The starting design is a nanobody directed at a FixG C-terminal immunoglobulin-like domain-containing protein from unclassified Candidatus Micrarchaeota. All structures here are computed, and every gain or loss of binding is a prediction, with no experiment behind it. Residues are numbered sequentially along each chain, without an antibody numbering scheme.

Target: MKIKYSHFPLSLRAFTRSELELTIEVENDDGQAYWIEADITLQNGLSLVPDSSLQKGRTRLGIVKEGEIKSKKLKIFSKTDPGEYKITLAVYAFDRDAVIANRQDKEITLRSERL

Starting design: QVQLQESGGGLVQAGGSLRLSCTASGRTSGLYAMGWFRQAPGKEREFVATVLWDDGETDYADSVKGRFTISRDNAKNTVYLQMNSLKPEDTAVYYCAAYIRLGPLSPLLTKYWGQGTQVTVSS

A model of the two together, with the target as the first chain:
Amino acid sequence: MKIKYSHFPLSLRAFTRSELELTIEVENDDGQAYWIEADITLQNGLSLVPDSSLQKGRTRLGIVKEGEIKSKKLKIFSKTDPGEYKITLAVYAFDRDAVIANRQDKEITLRSERL
Amino acid sequence: QVQLQESGGGLVQAGGSLRLSCTASGRTSGLYAMGWFRQAPGKEREFVATVLWDDGETDYADSVKGRFTISRDNAKNTVYLQMNSLKPEDTAVYYCAAYIRLGPLSPLLTKYWGQGTQVTVSS
């Protein structure tokens, strides 16, 4: 199981309410289908909702069959001072018996800049 | 504390059809998926089909693709297996499975089994 991420914009705009789109991509290079979820944890200053109140969430990528690539886009809201801000992803793959067959953790560092 | 009630099994001629049903009751909040497994005499229980409860996405064993269709009714907590073009090798006890997340922060799922329903396909 190969996990990639990308985000747009590449950096946050400091002092201003703004938005970032995070894309999580999973490639299933194993020999069986998986049920894929991602747990998301955000540092303060980032939020899954516009009012800055939600720093933890879970999203489902669904069933990723043998040889498939699936992606999920998430909107992240920010109101930040200049500096670095972290996003933590824990990506779980469940087999057909609902046992966790794979887990991968990713840490994404975003830079907040005055523009 | 989840109970699964299966129905719809029986005897059918090769080429025939059956529809299985399974209803989940009890503590069904957090229901993640339901599915079907089968076990023929002297063989291990094998996967047949799964449906994800939220978005209805499905997965099938290769041996049943194109012949079997899994579906769900969220309002009734019920999963169905439409079995068409049945073959003698489909003869087995069919078990309903339900997968439930017991806590909103937990990554883990708990699996529950039904008691099984016999499907017999005569040649």

The nanobody lies across the target's strands and adjoining loops, with Y32, A33, T50, L52, Y99 and L109 gathered around target W35. In CDR2, E57 and D59 form salt bridges with target K70 and R96, respectively. In CDR3, R101 pairs with target E37 and K111 with target D97, while the backbone of residues 104 to 106 hydrogen-bonds to target R58.

## Mutant 1: two CDR3 sites

L105->F + K111->V is computed to be strongly unfavorable. L105 offered a backbone hydrogen bond to target R58, and K111 a salt bridge to target D97. Valine cannot supply that charge, but the mutant has no reliable pose, and either mutation could be responsible.

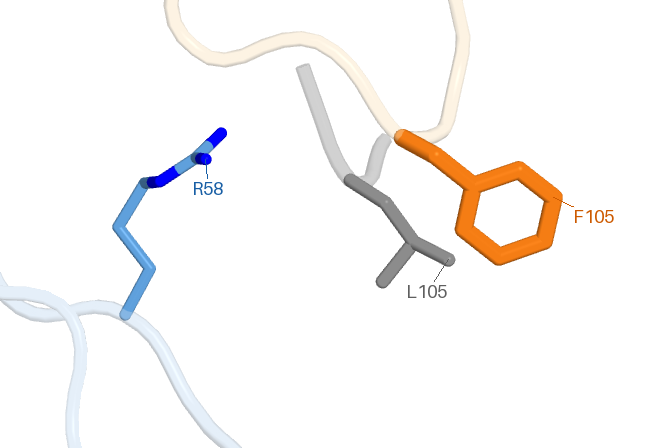
L105->F overlaid on the earlier pose near target R58, with the old side chain gray, the new one orange and target residues blue. Only one of the repeated predictions is pictured each time, with dashes for its possible hydrogen bonds; the text counts only contacts that most of the models share.

## Mutant 2: glycine at 109

With L109->G, computed binding goes down. The CDR3 leucine rested against target W35, F94 and A98, whereas glycine makes no lasting contact. Y99 also loses its hydrogen bond to the target R96 backbone, and R101 its packing on target R58, suggesting that the leucine helps position the loop.

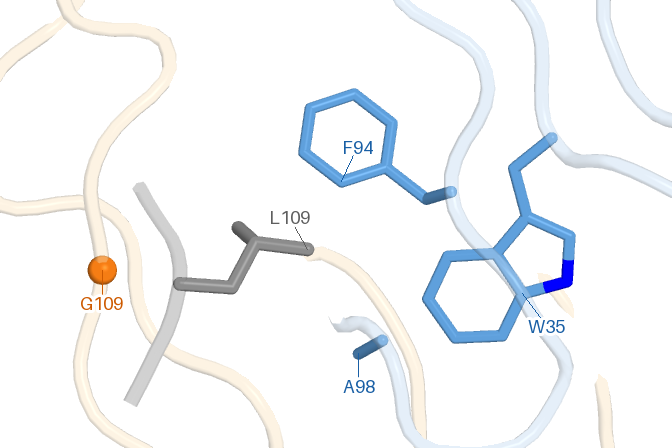
L109->G beside target W35, F94 and A98.

## Mutant 3: an aromatic at 108

L108->F is predicted to stabilize the complex, and the mutant becomes the current lead. Both side chains at this CDR3 position touch target I100. The broader ring may cover that hydrophobic residue better, although the unchanged partner does not itself explain the gain.

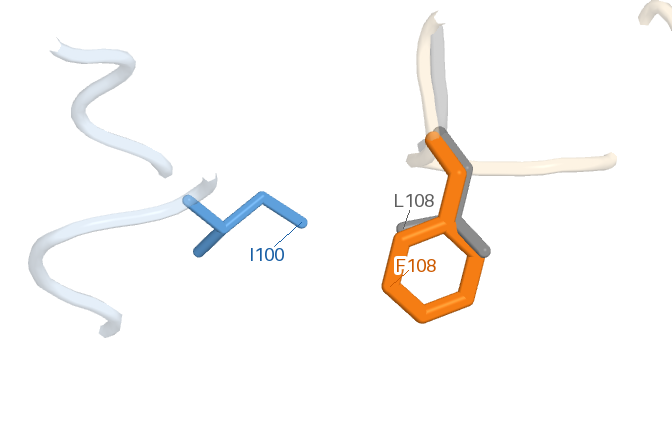
L108->F next to target I100.

## Mutant 4: a longer acid and a shorter branch

The calculation disfavors D54->E + L109->V relative to the current lead. Glutamate preserves the CDR2 salt bridge to target R60. Valine reaches target A98 but not W35 or F94, and P107 leaves target I100. Reduced hydrophobic packing is a plausible cause, though the mutations are not separated.

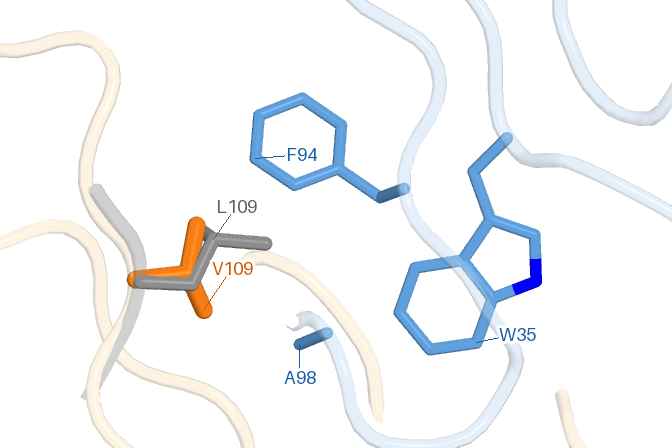
L109->V with target W35, F94 and A98.

## Mutant 5: positions 99 and 109

Y99->W + L109->Q is predicted to be very harmful, and no dependable pose emerges. Both original CDR3 residues lay against target W35 and A98. A larger ring and a polar amide may fit poorly on this shared nonpolar surface.

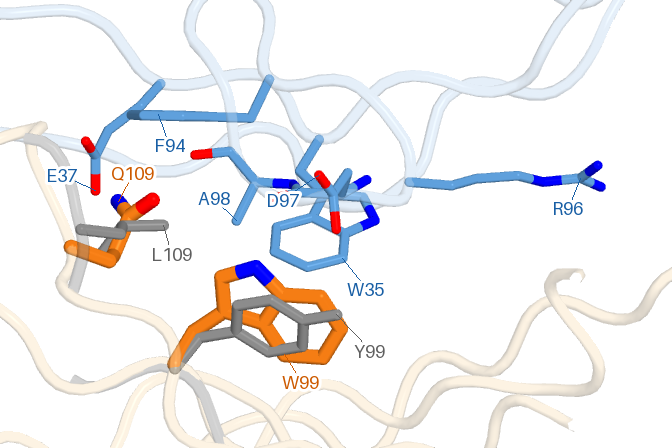
L109->Q and Y99->W superposed on the earlier pose, near target W35, F94 and A98.

## Mutant 6: lysine at 101

Computed binding drops sharply with R101->K. Lysine keeps the salt bridge to target E37 but no longer packs on target R58. The pose shifts, breaking the backbone hydrogen bond from framework Y60 to target R96 and the contact of P107 with target I100. Positive charge alone seems insufficient here; arginine's flat end group may help seat the loop.

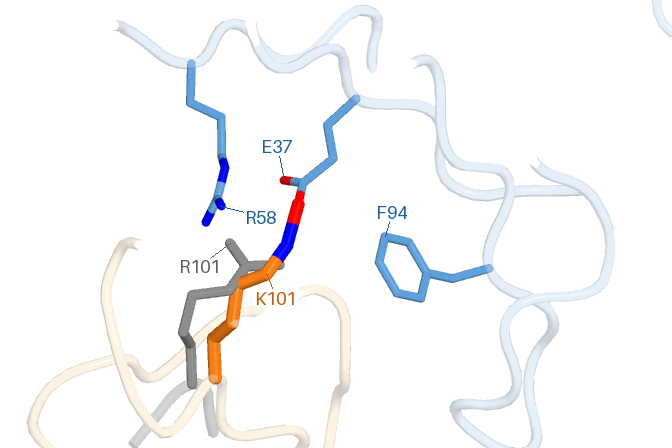
R101->K among target E37, R58 and F94.

## Mutant 7: tryptophan at 109

L109->W is predicted to destabilize the complex. Tryptophan still meets target W35, F94 and A98, and K111 gains a hydrogen bond to the target D97 backbone, but P107 loses target I100. The extra bulk may displace the neighboring part of CDR3.

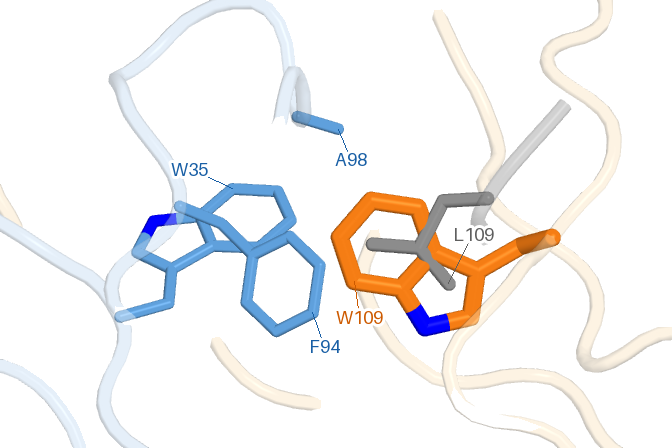
L109->W against target W35, F94 and A98.

## Mutant 8: positions 55 and 111

D55->Y + K111->R is heavily disfavored by the calculation. In CDR2, D55 only grazed target G62, while K111 packed against target D97 and paired with its charge. Arginine could in principle do likewise, and without a credible pose the contacts leave the loss unexplained.

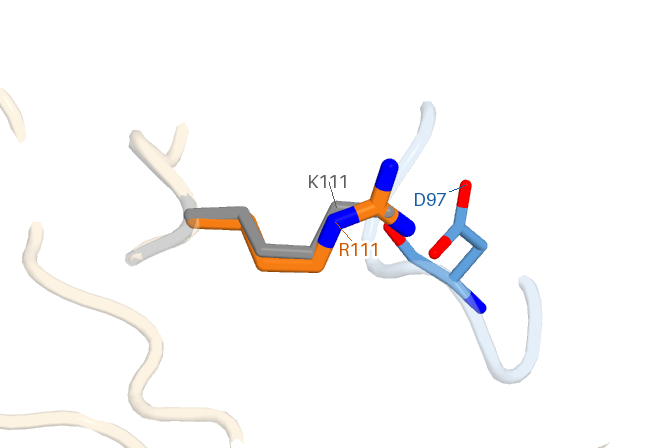
K111->R placed on the earlier pose beside target D97.

## Mutant 9: three CDR3 substitutions

For Y99->S + P107->T + L109->V, computed binding falls. Serine scarcely reaches target W35 and A98, which tyrosine covered. Threonine keeps target Y92 but loses I100, and valine keeps target F94 and A98 but loses W35. A new hydrogen bond from K111 to the target D97 backbone apparently cannot offset the thinner packing.

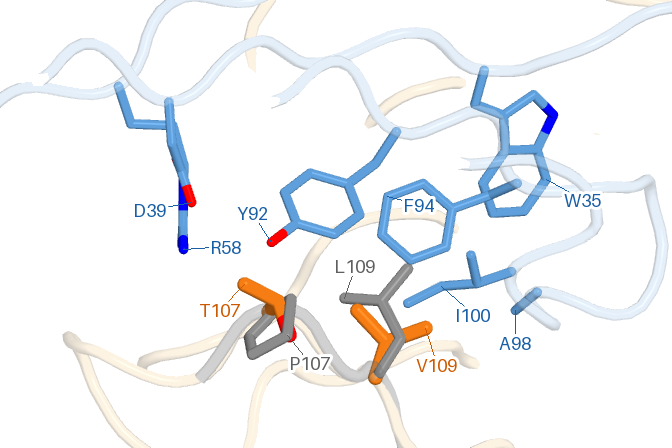
P107->T and L109->V near target W35, Y92, F94, A98 and I100.

## Mutant 10: moving a hydroxyl

Y99->F + L109->T is computed to be highly unfavorable, leaving the pose uncertain. Phenylalanine retains the ring that lay on target W35 and A98, whereas threonine puts a short, polar group where leucine met target W35, F94 and A98. Threonine is the likelier culprit, though that is an inference.

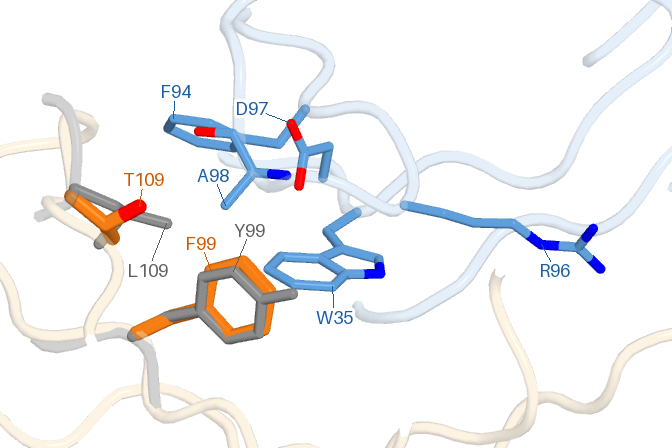
Y99->F and L109->T overlaid on the earlier pose around target W35, F94 and A98.

## Mutant 11: along CDR3

R101->Y + P104->D + L109->I is predicted to be harmful. Tyrosine hydrogen-bonds to target E37 and R58, replacing arginine's salt bridge to E37. Aspartate loses proline's backbone bond to target R58, and isoleucine holds target F94 and A98 but not W35. L105 gains target G57, yet A33 leaves target W35 and P107 leaves target I100, so the damage is hard to apportion.

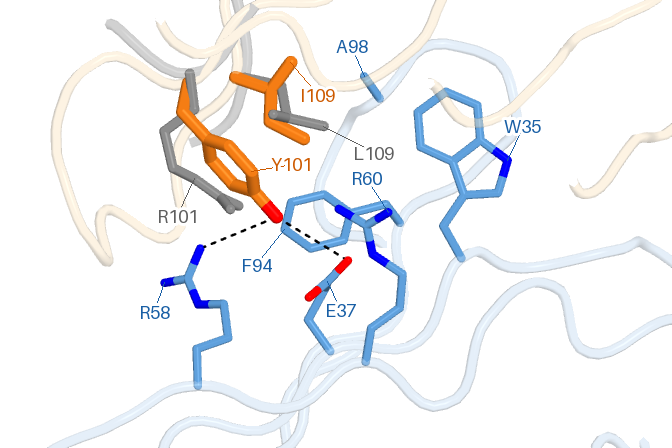
R101->Y and L109->I with target W35, E37, R58, R60, F94 and A98.

## Mutant 12: two tyrosines

Computed binding goes up with Y32->E + Y99->F, making this the current lead. In CDR1, Y32 lay against target W35, E37 and R60. Glutamate keeps W35 and forms a salt bridge with R60, despite the nearby negative charge of E37. F99 retains target W35 and A98 and adds D97. The new charge pair may help, but neither mutation is tested alone.

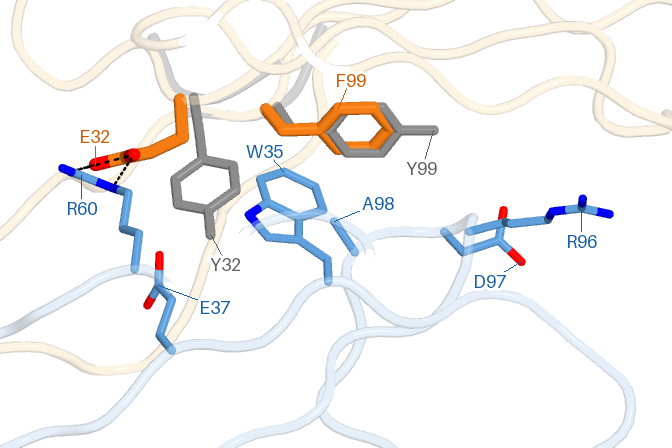
Y99->F and Y32->E near target W35, E37, R60, D97 and A98.

## Mutant 13: positions 52, 57 and 101

L52->F + E57->L + R101->N is predicted to destabilize the complex severely, with no trustworthy pose. L52 contacted target W35, G62 and I63. E57 paired with target K70 and hydrogen-bonded to the target I63 backbone, while R101 paired with target E37. Removing both charges may matter more than enlarging residue 52.

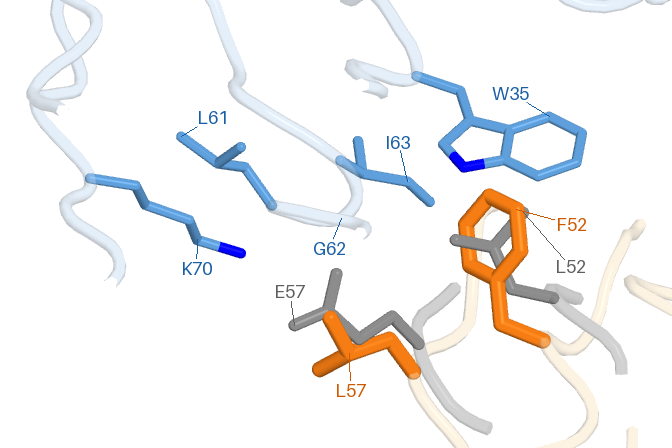
L52->F and E57->L beside target W35, G62, I63 and K70.

## Mutant 14: two charge changes

The calculation strongly disfavors E57->R + S106->E and finds no convincing pose. Reversing the charge at 57 would turn attraction to target K70 into repulsion. S106 bound target R58 through its backbone, so the effect of glutamate there is less clear.

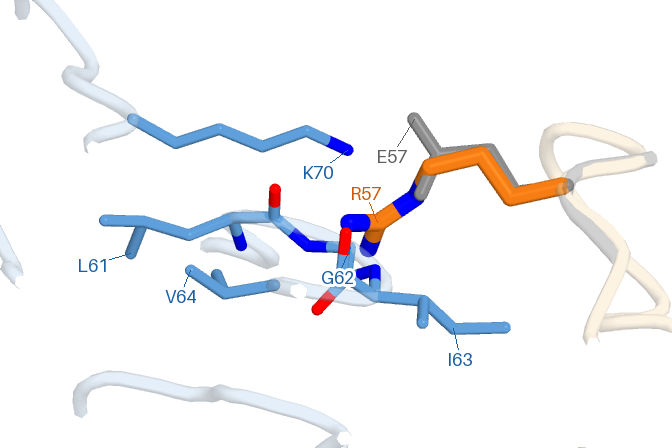
E57->R superposed on the earlier pose, near target G62, I63 and K70.

## Mutant 15: a site in each CDR

E32->K + L52->F + F99->Y is computed to be favorable, and all three mutations enter the current lead. K32 has no steady contact, giving up target W35 and R60. F52 trades target G62 for R60 while keeping W35 and I63, and the restored Y99 hydrogen-bonds to the target R96 backbone.

Elsewhere, D55 and E57 gain salt bridges to target R60 and framework F37 meets target D97, while A33 and L109 leave target W35. The gain may come from CDR2 taking over R60, but no single mutation can be credited.

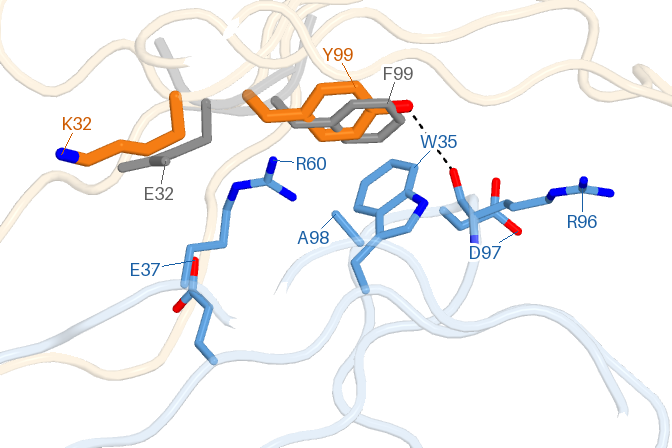
F99->Y and E32->K with target W35, E37, R60, R96 and A98.

## Mutant 16: positions 52, 59 and 99

F52->W + D59->S + Y99->M sends computed binding far down, without a well-defined pose. All three original residues touched target W35, with D59 hydrogen-bonding to it. Serine cannot keep the D59 salt bridge to target R96, and methionine lacks the ring and hydroxyl of Y99. Either loss, or crowding by tryptophan, could contribute.

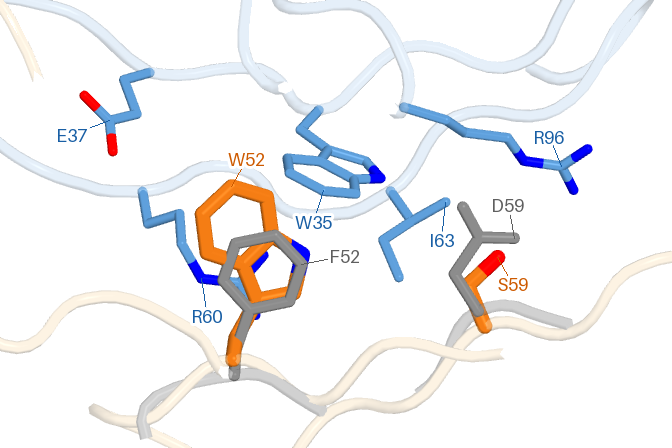
F52->W and D59->S placed on the earlier pose near target W35, R60, I63 and R96.

## Mutant 17: three aromatic sites

F52->W + Y99->Q + F108->I is predicted to be very harmful, and the nanobody cannot be placed reliably. The mutant removes the rings at 99 and 108, which covered target W35, A98 and I100. It also enlarges the ring lying against target W35, R60 and I63. The individual costs are unknown.

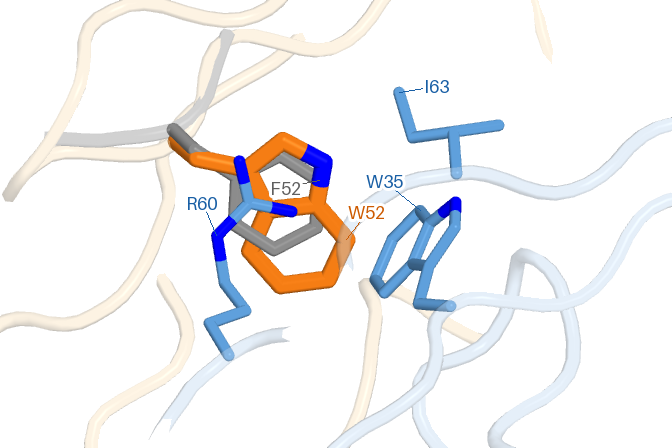
F52->W overlaid on the earlier pose beside target W35, R60 and I63.

## Mutant 18: glutamate at 104

P104->E is predicted to be harmless, with essentially no change, so the current lead stays. Glutamate makes the same backbone hydrogen bond to target R58 as proline, which probably explains why the side chain matters little in this exchange.

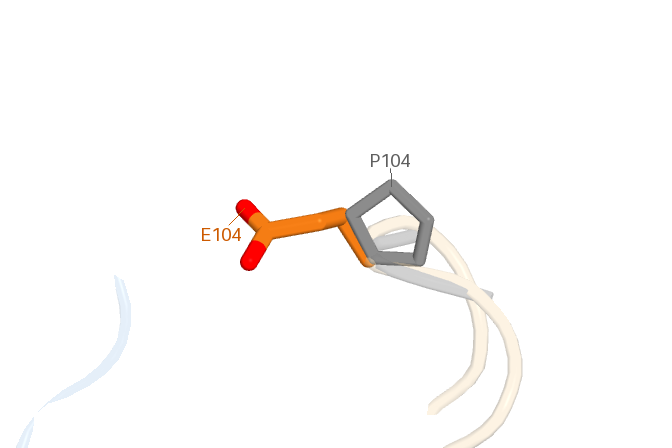
P104->E, with no target residue near enough to draw.

## Mutant 19: positions 57 and 99

E57->D + Y99->L is computed to be strongly unfavorable and yields no secure pose. E57 reached target R60, K70 and the I63 backbone, a span that aspartate may be too short to cover. Leucine also removes the Y99 ring from target W35 and its hydrogen bond to target R96, so either change could be responsible.

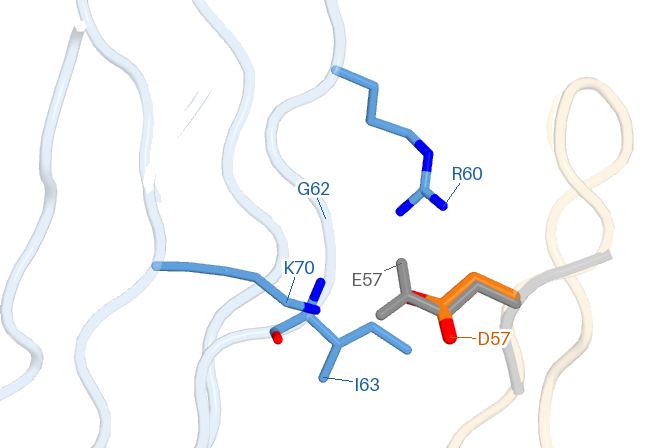
E57->D superposed on the earlier pose among target R60, G62, I63 and K70.

## What the target asks of a binder

The best design overall is mutant 15, which differs from the start by Y32->K + L52->F + L108->F. Its predicted binding is much stronger, and its interface is modelled with confidence.

Final design: QVQLQESGGGLVQAGGSLRLSCTASGRTSGLKAMGWFRQAPGKEREFVATVFWDDGETDYADSVKGRFTISRDNAKNTVYLQMNSLKPEDTAVYYCAAYIRLGPLSPFLTKYWGQGTQVTVSS

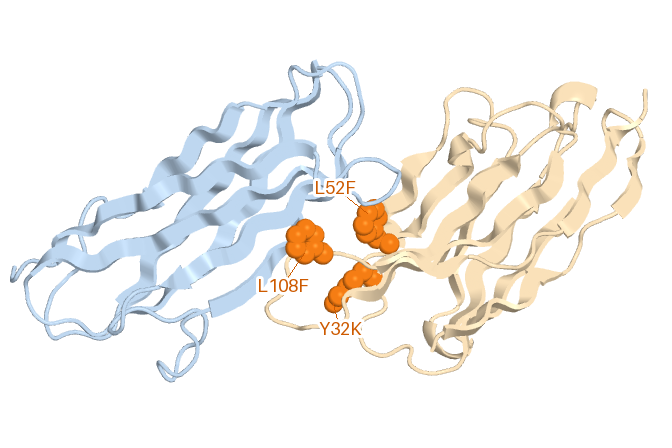
The final complex, with the target pale blue, the binder pale orange and side chains that differ from the start as orange spheres.

The predictions favor aromatic cover for the target's hydrophobic surface: F52 and tyrosine or phenylalanine at 99 around target W35, and F108 on target I100, the only gain traced to a single mutation. P107 covers target Y92 and I100. Leucine suits position 109, against target F94 and A98, where every smaller, larger, polar or β-branched replacement came in a mutant predicted to bind less well.

Around this core, the calculation favors complementary charges: D55 and E57 for target R60, E57 also for target K70, D59 for target R96, R101 for target E37 and K111 for target D97. Binder position 32 need not touch the target, and 104 accepts glutamate. The changes to avoid are lysine at 101 and replacement of L109. On evidence from combined mutations only, the predictions also caution against altering E57, D59 or K111, placing tryptophan at 52 or 99, or removing the ring at 99.